How does a small protein hold on to a helical surface where greasy side chains lie among acidic and basic ones? It has to cover the nonpolar patches without stranding charges away from water or a partner. That is the problem posed by this site on an integrase catalytic domain-containing protein from Lactobacillales.

The target sequence, possibly one domain of the protein: MIHRDFFAPMPNMKWHTDITEFHLNGEKLYLSPILDGCGGDIVSYSISRHPDMDLVMTMLDKAFVKETALNNCTFHTDQGCQYQSPQYQRALKLQGITQSMSRKGNSMDDDLMENFFGLLKTEMFYDQEYKYHSLQELTQAIKEYIEYYNEERIKSRLKGLTPKEYRNQASINPVF

The starting minibinder, 63 residues long: QPLVDYKAMYELLEEAFLEGKDADAYVAALLAAGANELLKEEYRGFWDRMKDNYIEDYEEENQ

Computed backbone of the complex, before any changes:
């Protein structure tokens, strides 16, 4: 699906996650964010040199500290081994979250996360790698980009609101 | 209602860390507060992961 112009009517109804890799000077860095389908804001994220279960579980821990009413949330991923882990699945179940995984070769719901990764990399990473002299510098830049994306980046699709502003408005006045 | 209250777990983690407690003392404090004994390993995992993130954030803010 090339273009989706719909969002969930309220925050915390549809979440998306995936892991993306950055390759910098022979080293690798991984980002695992949660994207909310309401306004596209990033709910939480974790960044690590190790694409292990702690990457994903730290992302969940951070999200669950912030968001407590998730029993109507559907959390979408691909079929990555991290998301098939009993540890991951138990954490979701304990919060009342419904797990959703795309079938192999059927990833229409993955478009939102892929669009975010594309935007992030185009705006701060591709053809700009020379700016980053270490994985620590890249990590800090990713953190700053996500803050900018959530709090300052205006989208025409959101009628001039940032993702965070749209999320807050939809919490008060759901968009059906 | 969620079966696990992560906000309360994090608040207790901050307190335990500032008091110099370890993971065993943290889990014991949760259980004493009425947390589910069957989730001990989940509580320890949360401490191990979030303690490291708490320290990292503190050092970044105070550099």
């Amino acid at each position: 699906m090339i273009h989706r112009d719909f969002f969930a009517p309220m925050p915390n109804m549809k979440w998306h996650t995936d892991i993306t890799e950055f390759h910098l000077n022979g080293e690798k860095l991984y980002l695992s964010p949660i994207l909310d389908g309401c306004g596209g804001d990033i709910v939480s994220y974790s960044i690590s040199r190790h694409p292990d279960m702690d990457l994903v579980m730290t992302m969940l821990d951070k999200a669950f500290v912030k968001e407590t009413a998730l029993n109507n949330c559907t959390f979408h991923t691909d079929q990555g081994c991290q998301y098939q882990s009993p540890q991951y699945q138990r954490a979701l179940k304990l919060q009342g979250i419904t797990q959703s995984m795309s079938r192999k070769g059927n990833s229409m719901d993955d478009d939102l996360m892929e669009n975010f990764f594309g935007l992030l990399k185009t705006e701060m990473f591709y053809d700009q790698e020379y700016k980053y002299h270490s994985l620590q510098e890249l990590t800090q830049a990713i953190k700053e980009y996500i803050e900018y994306y959530n709090e300052e980046r205006i989208k025409s699709r959101l009628k001039g609101l940032t993702p965070k502003e749209y999320r807050n408005q939809a919490s008060i006045n759901p968009v059906f | 209602q969620p079966l696990v209250d992560y906000k309360a777990m994090y608040e207790l983690l901050e307190e335990a860390f500032l008091e110099g407690k370890d993971a065993d003392a943290y889990v014991a404090a949760l259980l004493a507060a009425g947390a589910n004994e069957l989730l001990k390993e989940e509580y320890r995992g949360f401490w191990d992961r979030m303690k490291d993130n708490y320290i990292e954030d503190y050092e970044e803010e105070n550099q």

All structures and binding outcomes here are computed predictions, and none is measured in an experiment. Each round makes replacements in the template, meaning the best design so far.

## Round 1: R49L/M50I

Does R49L/M50I weaken or strengthen the binder's grip on the target?

Result: It greatly weakens the predicted grip. In the template's third helix, R49 lies against target D54 and M57 and forms a salt bridge with D61, while binder M50 touches target D61 and K62. The variant has no reliable placement on the target. Leucine cannot pair with an acid, a plausible cause, though M50I may contribute.

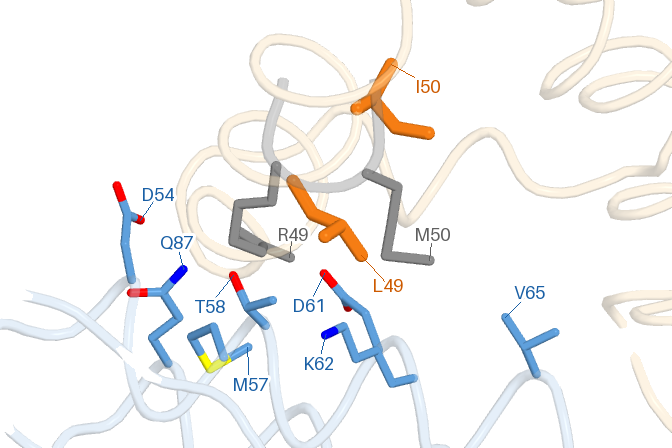
R49L/M50I is overlaid on the template's pose near target D54, M57, D61 and K62, with old side chains gray, new ones orange and target residues blue. Only one of the repeated predictions is pictured each time, with dashes for its possible hydrogen bonds; the text counts only contacts that most of the models share.

## Round 2: F46Y/E56S

How would F46Y/E56S change the interaction with the target?

Result: It would be expected to weaken it severely. Binder F46 rests on target D61 and V65, while binder E56 only grazes target K143. Tyrosine's added hydroxyl may fit poorly, but without a dependable model of the complex that remains a guess.

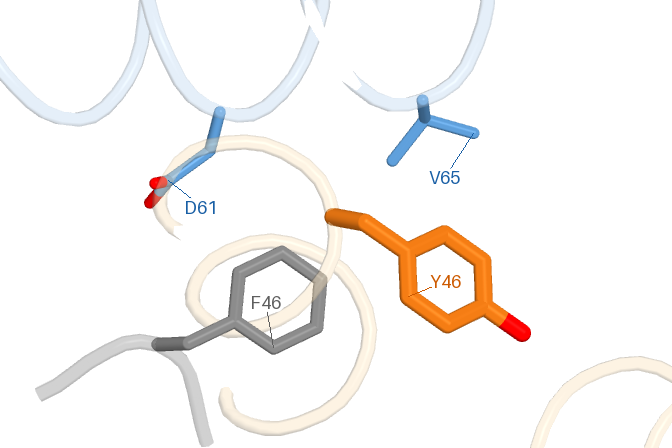
F46Y is overlaid on the template's pose beside target D61 and V65.

## Round 3: E42A/F46L

Is E42A/F46L a gain, a loss or neutral for binding?

Result: A large predicted loss. Binder E42, also in helix 3, forms a salt bridge with target R90 that alanine cannot make, and leucine offers target D61 and V65 less surface than phenylalanine. Either change could explain why no convincing pose emerges.

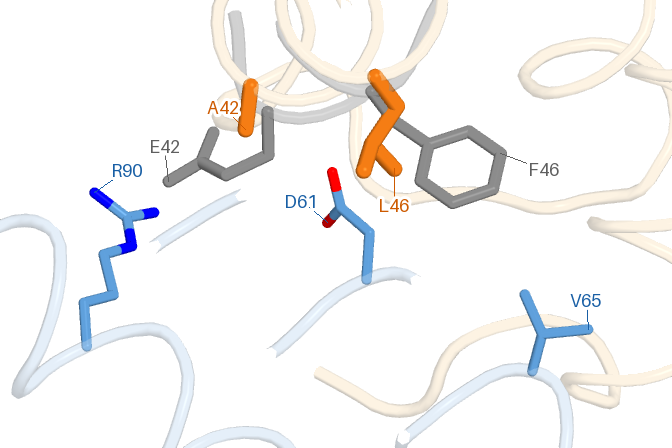
E42A/F46L is overlaid on the template's pose near target D61, V65 and R90.

## Round 4: K7V/E42S

With K7V/E42S, does binding to the target drop?

Result: Yes, predicted binding drops steeply. Binder K7, in helix 1, merely brushes target F64 and V65. Removing the charge that pairs with target R90 seems the likelier cause, though the variant's placement is too uncertain to tell.

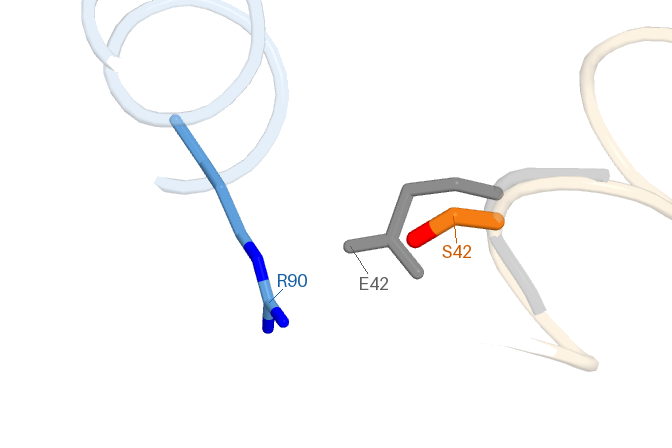
E42S is overlaid on the template's pose beside target R90.

## Round 5: V4M/F46Y/E56W

Does V4M/F46Y/E56W loosen or tighten the grip?

Result: It loosens the modelled grip greatly. Binder V4, in the opening loop, sits against target L94 in the template, but the variant finds no clear pose. Both variants containing F46Y fare badly, which casts suspicion on the hydroxyl without isolating it.

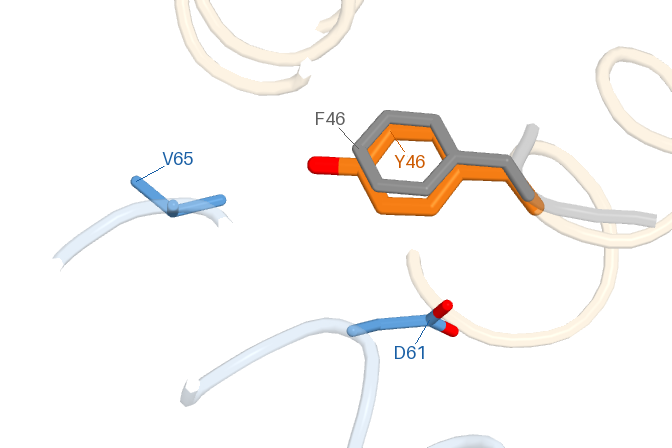
F46Y is shown with target D61 and V65.

## Round 6: K7F/E42D

What would K7F/E42D do to the interaction?

Result: It would weaken it, by prediction. The shorter D42 keeps the salt bridge to target R90 but stops lying against that side chain, and F7 hardly reaches target V65. Binder V4 also loses its contact with target L94, and binder Y6 its contact with target D61, which may account for the decline.

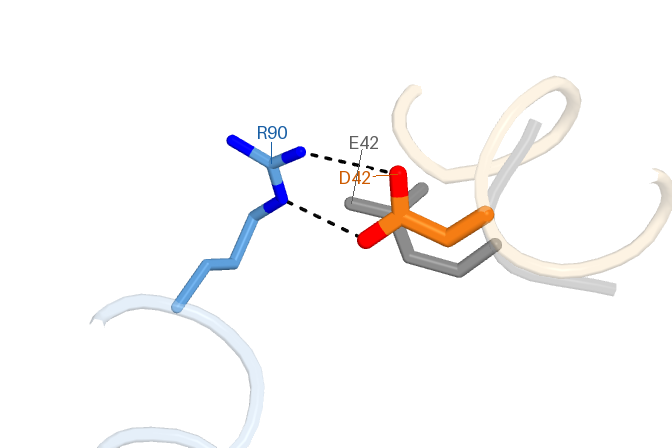
E42D is shown with target R90.

## Round 7: Y10A/E42D

Which label suits Y10A/E42D: gain, loss or neutral?

Result: A gain in predicted binding, so this becomes the template. In helix 1, A10 still touches target V65 as tyrosine does, and D42 again pairs with target R90. This time the binder's V4 and Y6 contacts survive, suggesting that K7F is the trouble in round 6. The contacts do not explain the improvement itself.

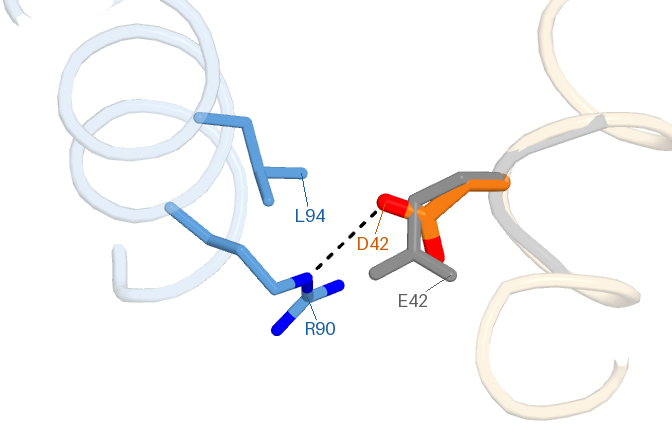
E42D is shown with target R90 and L94.

## Round 8: L3Y/Y6F

Does binding fall with L3Y/Y6F?

Result: Yes, computed binding falls. Binder L3 nestles against target L94 and shares a backbone hydrogen bond with it, whereas Y3 only skims target T68. Binder V4 also slips off L94. In helix 1, F6 retains target D61, F64 and V65 but loses Q95, perhaps for want of the hydroxyl.

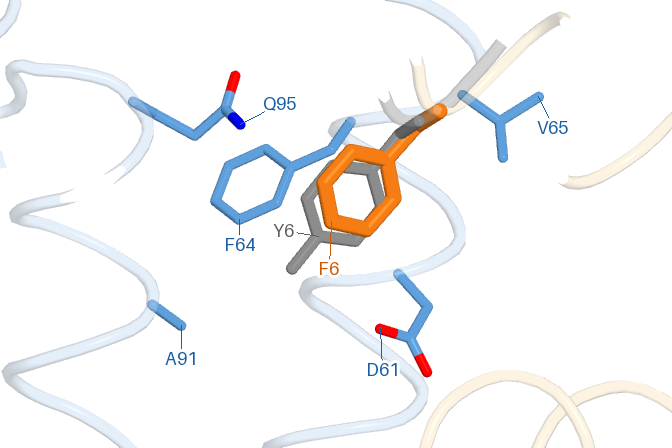
Y6F is shown with target D61, F64, V65 and Q95.

## Round 9: V4Y/F46E

Is the grip weaker or stronger with V4Y/F46E?

Result: Far weaker, as modelled. The template's V4 touches target L94 and makes a backbone hydrogen bond to Q95, while the variant cannot be placed with confidence. Tyrosine may crowd the loop, and E46 would bring a negative charge close to target D61, inviting repulsion.

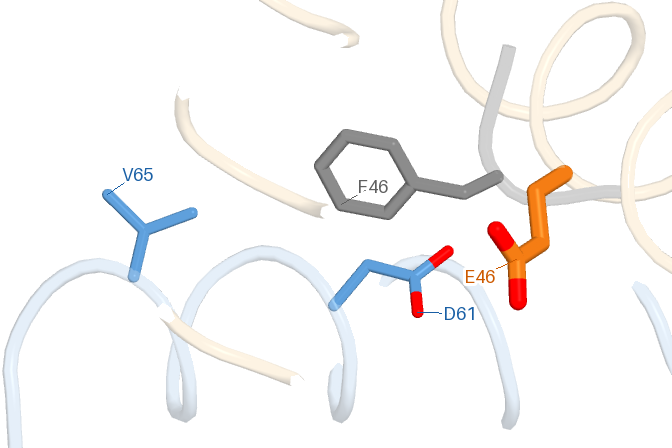
F46E is shown with target D61 and V65.

## Round 10: V4I/M50V

How would V4I/M50V affect the interaction?

Result: It would sharply weaken the predicted interaction. No trustworthy pose remains. Short, branched valine probably cannot reach across target D61 and K62 as flexible methionine does, and it suits a helix less well, though the larger I4 could also matter.

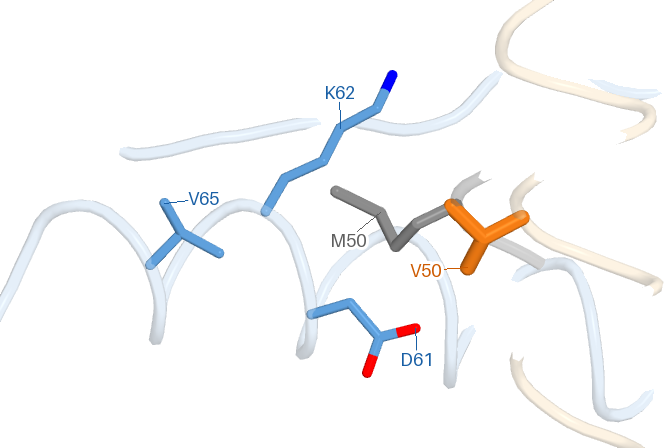
M50V is overlaid on the template's pose near target D61, K62 and V65.

## Round 11: L3A/Y43A

Does L3A/Y43A count as gain, loss or neutral?

Result: A computed gain, and both replacements join the template. A3 gives up leucine's contacts with target L94 and settles against Q95. Binder position 43 has no lasting target contact before or after, but binder L38 gains a backbone hydrogen bond to target R90. The smaller side chains may let the binder seat itself differently.

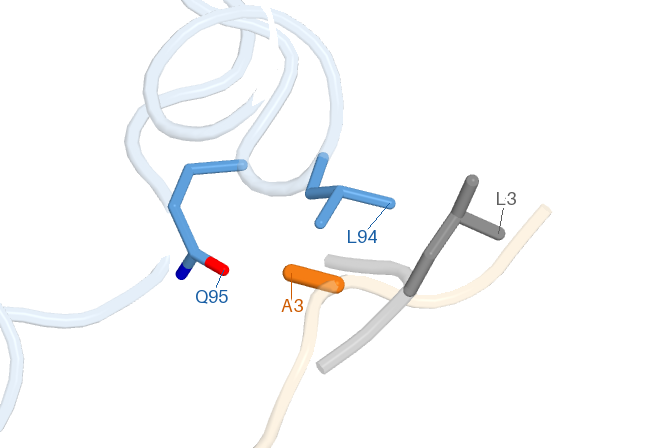
L3A is shown with target L94 and Q95.

## Round 12: A10Y/N53V

With A10Y/N53V, does binding drop?

Result: No, predicted binding climbs, and the variant becomes the template. Binder position 10 returns to tyrosine, still touching target V65. In helix 3, N53 scarcely meets target K62, but V53 presses against it, plausibly along lysine's nonpolar stem. Binder E56 and E60 also gain salt bridges with target K143. Neither replacement can be credited alone.

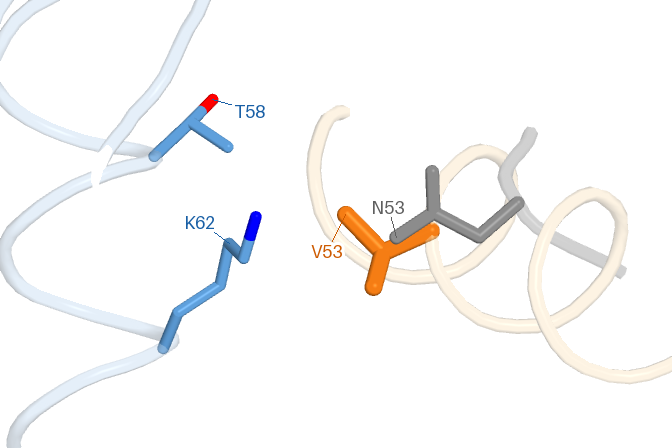
N53V is shown with target T58 and K62.

## Round 13: V4I/Y6E/E37L

Does V4I/Y6E/E37L weaken or strengthen the grip?

Result: It drastically weakens the expected grip, leaving no credible pose. Binder Y6 spans target D61, F64, V65 and Q95, so glutamate would put a charge beside an acid and a greasy patch. That seems more damaging than changing binder loop residue E37, which just grazes target L94, though V4I may share the blame.

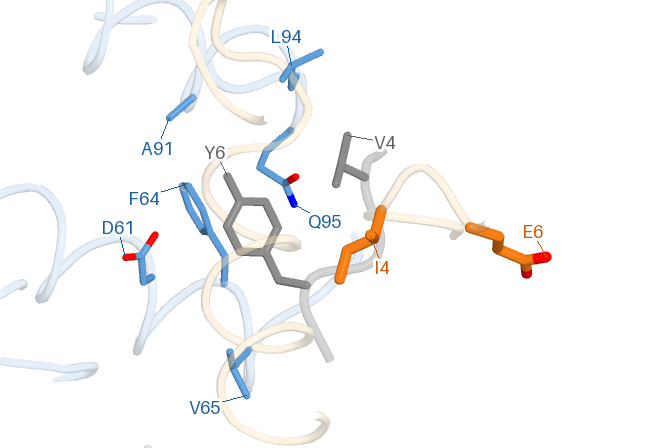
V4I/Y6E is overlaid on the template's pose near target D61, F64, V65, L94 and Q95.

## Round 14: L31K/A35V/L39T

How would L31K/A35V/L39T alter the interaction?

Result: It would strengthen it, by prediction, and all three enter the template. Binder positions 31, in helix 2, and 35, in the following loop, make no persistent target contact in either form, and T39 loses leucine's contact with target R90. The contacts leave this gain unexplained, although an effect on the binder's own fold is possible.

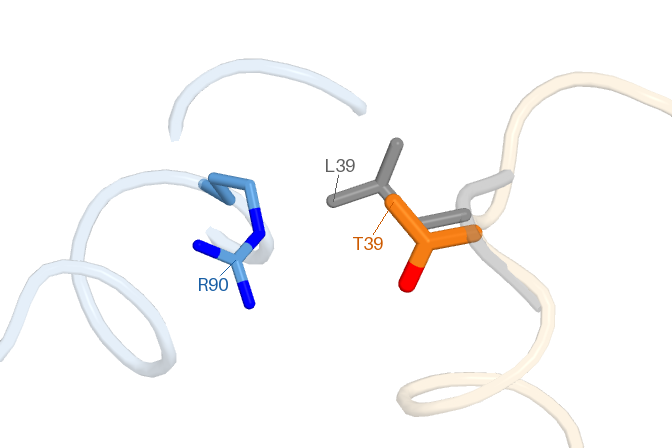
L39T is shown with target R90.

## Round 15: V4W/R49V

For binding, is V4W/R49V a gain, a loss or neutral?

Result: A large modelled loss. V49 still touches target D54 and T58 but gives up M57 and the salt bridge with D61. W4 stays on target L94 without the backbone hydrogen bond to Q95, and binder A3 loses Q95 too. Both regions probably contribute.

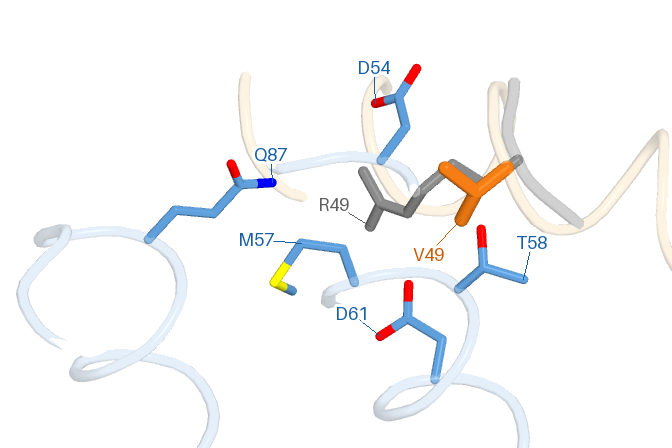
R49V is shown with target D54, M57, T58 and D61.

## Round 16: K7E/F46M/R49W

Does binding decline with K7E/F46M/R49W?

Result: Yes, predicted binding declines sharply, and the pose becomes uncertain. Binder K7 is peripheral, but F46 and R49 both meet target D61. Methionine lacks the flat ring of the first and tryptophan the charge of the second, so the hold around that aspartate may be lost.

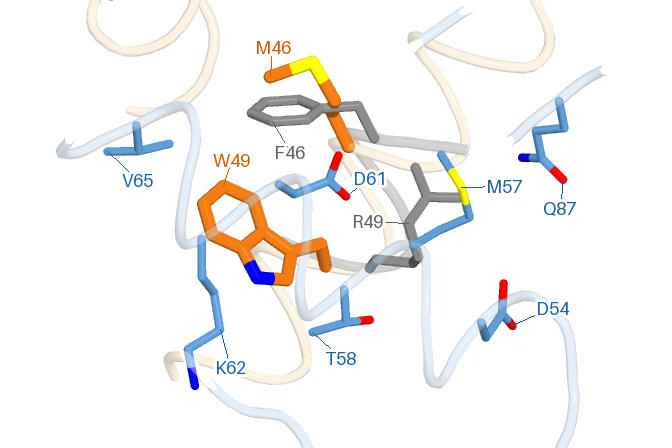
F46M/R49W is overlaid on the template's pose near target D54, M57, T58 and D61.

## Round 17: V4L/Y10L/R49S

Does V4L/Y10L/R49S loosen or tighten the binder's hold?

Result: It greatly loosens the computed hold. Binder L4 and L10 preserve the template's contacts. S49 touches target T58 and hydrogen bonds to D61, but loses D54, M57 and the salt bridge. This suggests that a small polar residue cannot substitute for arginine's reach and charge.

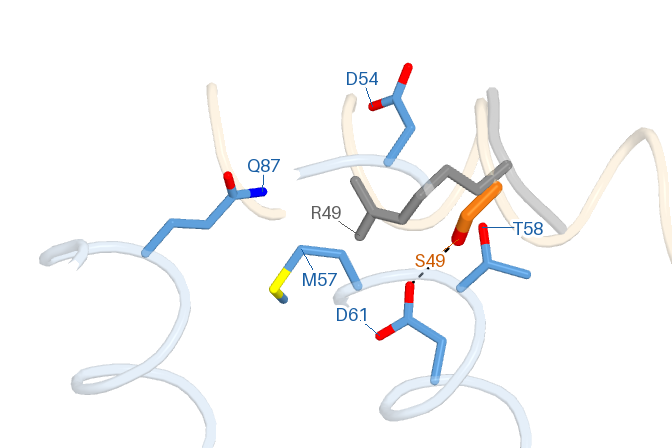
R49S is shown with target D54, M57, T58 and D61.

## What the predictions favor

The best design is the template from round 14. It carries L3A/L31K/A35V/L39T/E42D/Y43A/N53V and is predicted to bind far better than the start, with a confidently modelled interface.

Its sequence: QPAVDYKAMYELLEEAFLEGKDADAYVAALKAAGVNELTKEDARGFWDRMKDVYIEDYEEENQ

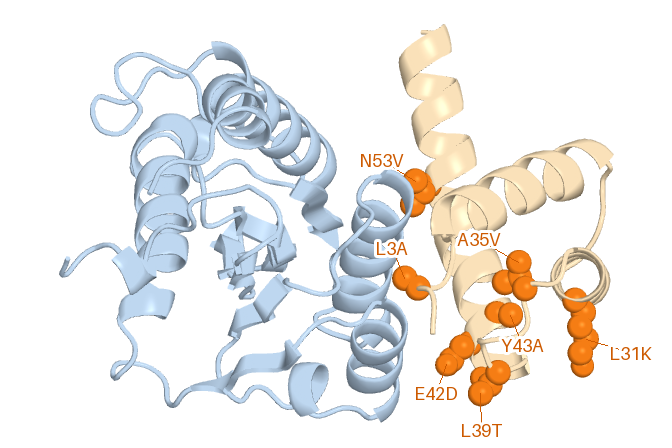
The final complex shows the target in pale blue and the binder in pale orange, with side chains that differ from the start as orange spheres.

The predictions favor a binder that surrounds target D61 with a long, positive R49, aromatic Y6 and F46, and a flexible, nonpolar M50. Binder Y6 and Y10 also cover target V65, though alanine is tolerated at 10, and a compact V53 meets target K62. Acids suit the flanking positive charges: binder D42 pairs with target R90, and binder E56 and E60 with target K143. In the opening loop, small A3 and V4 fit alongside target L94 and Q95.

On the binder, the predictions argue against removing the charge at 42 or 49, placing acids at 6 or 46, otherwise altering those two rings, shortening M50 or enlarging V4. Since every round combines replacements, each preference is an inference from the variants taken together.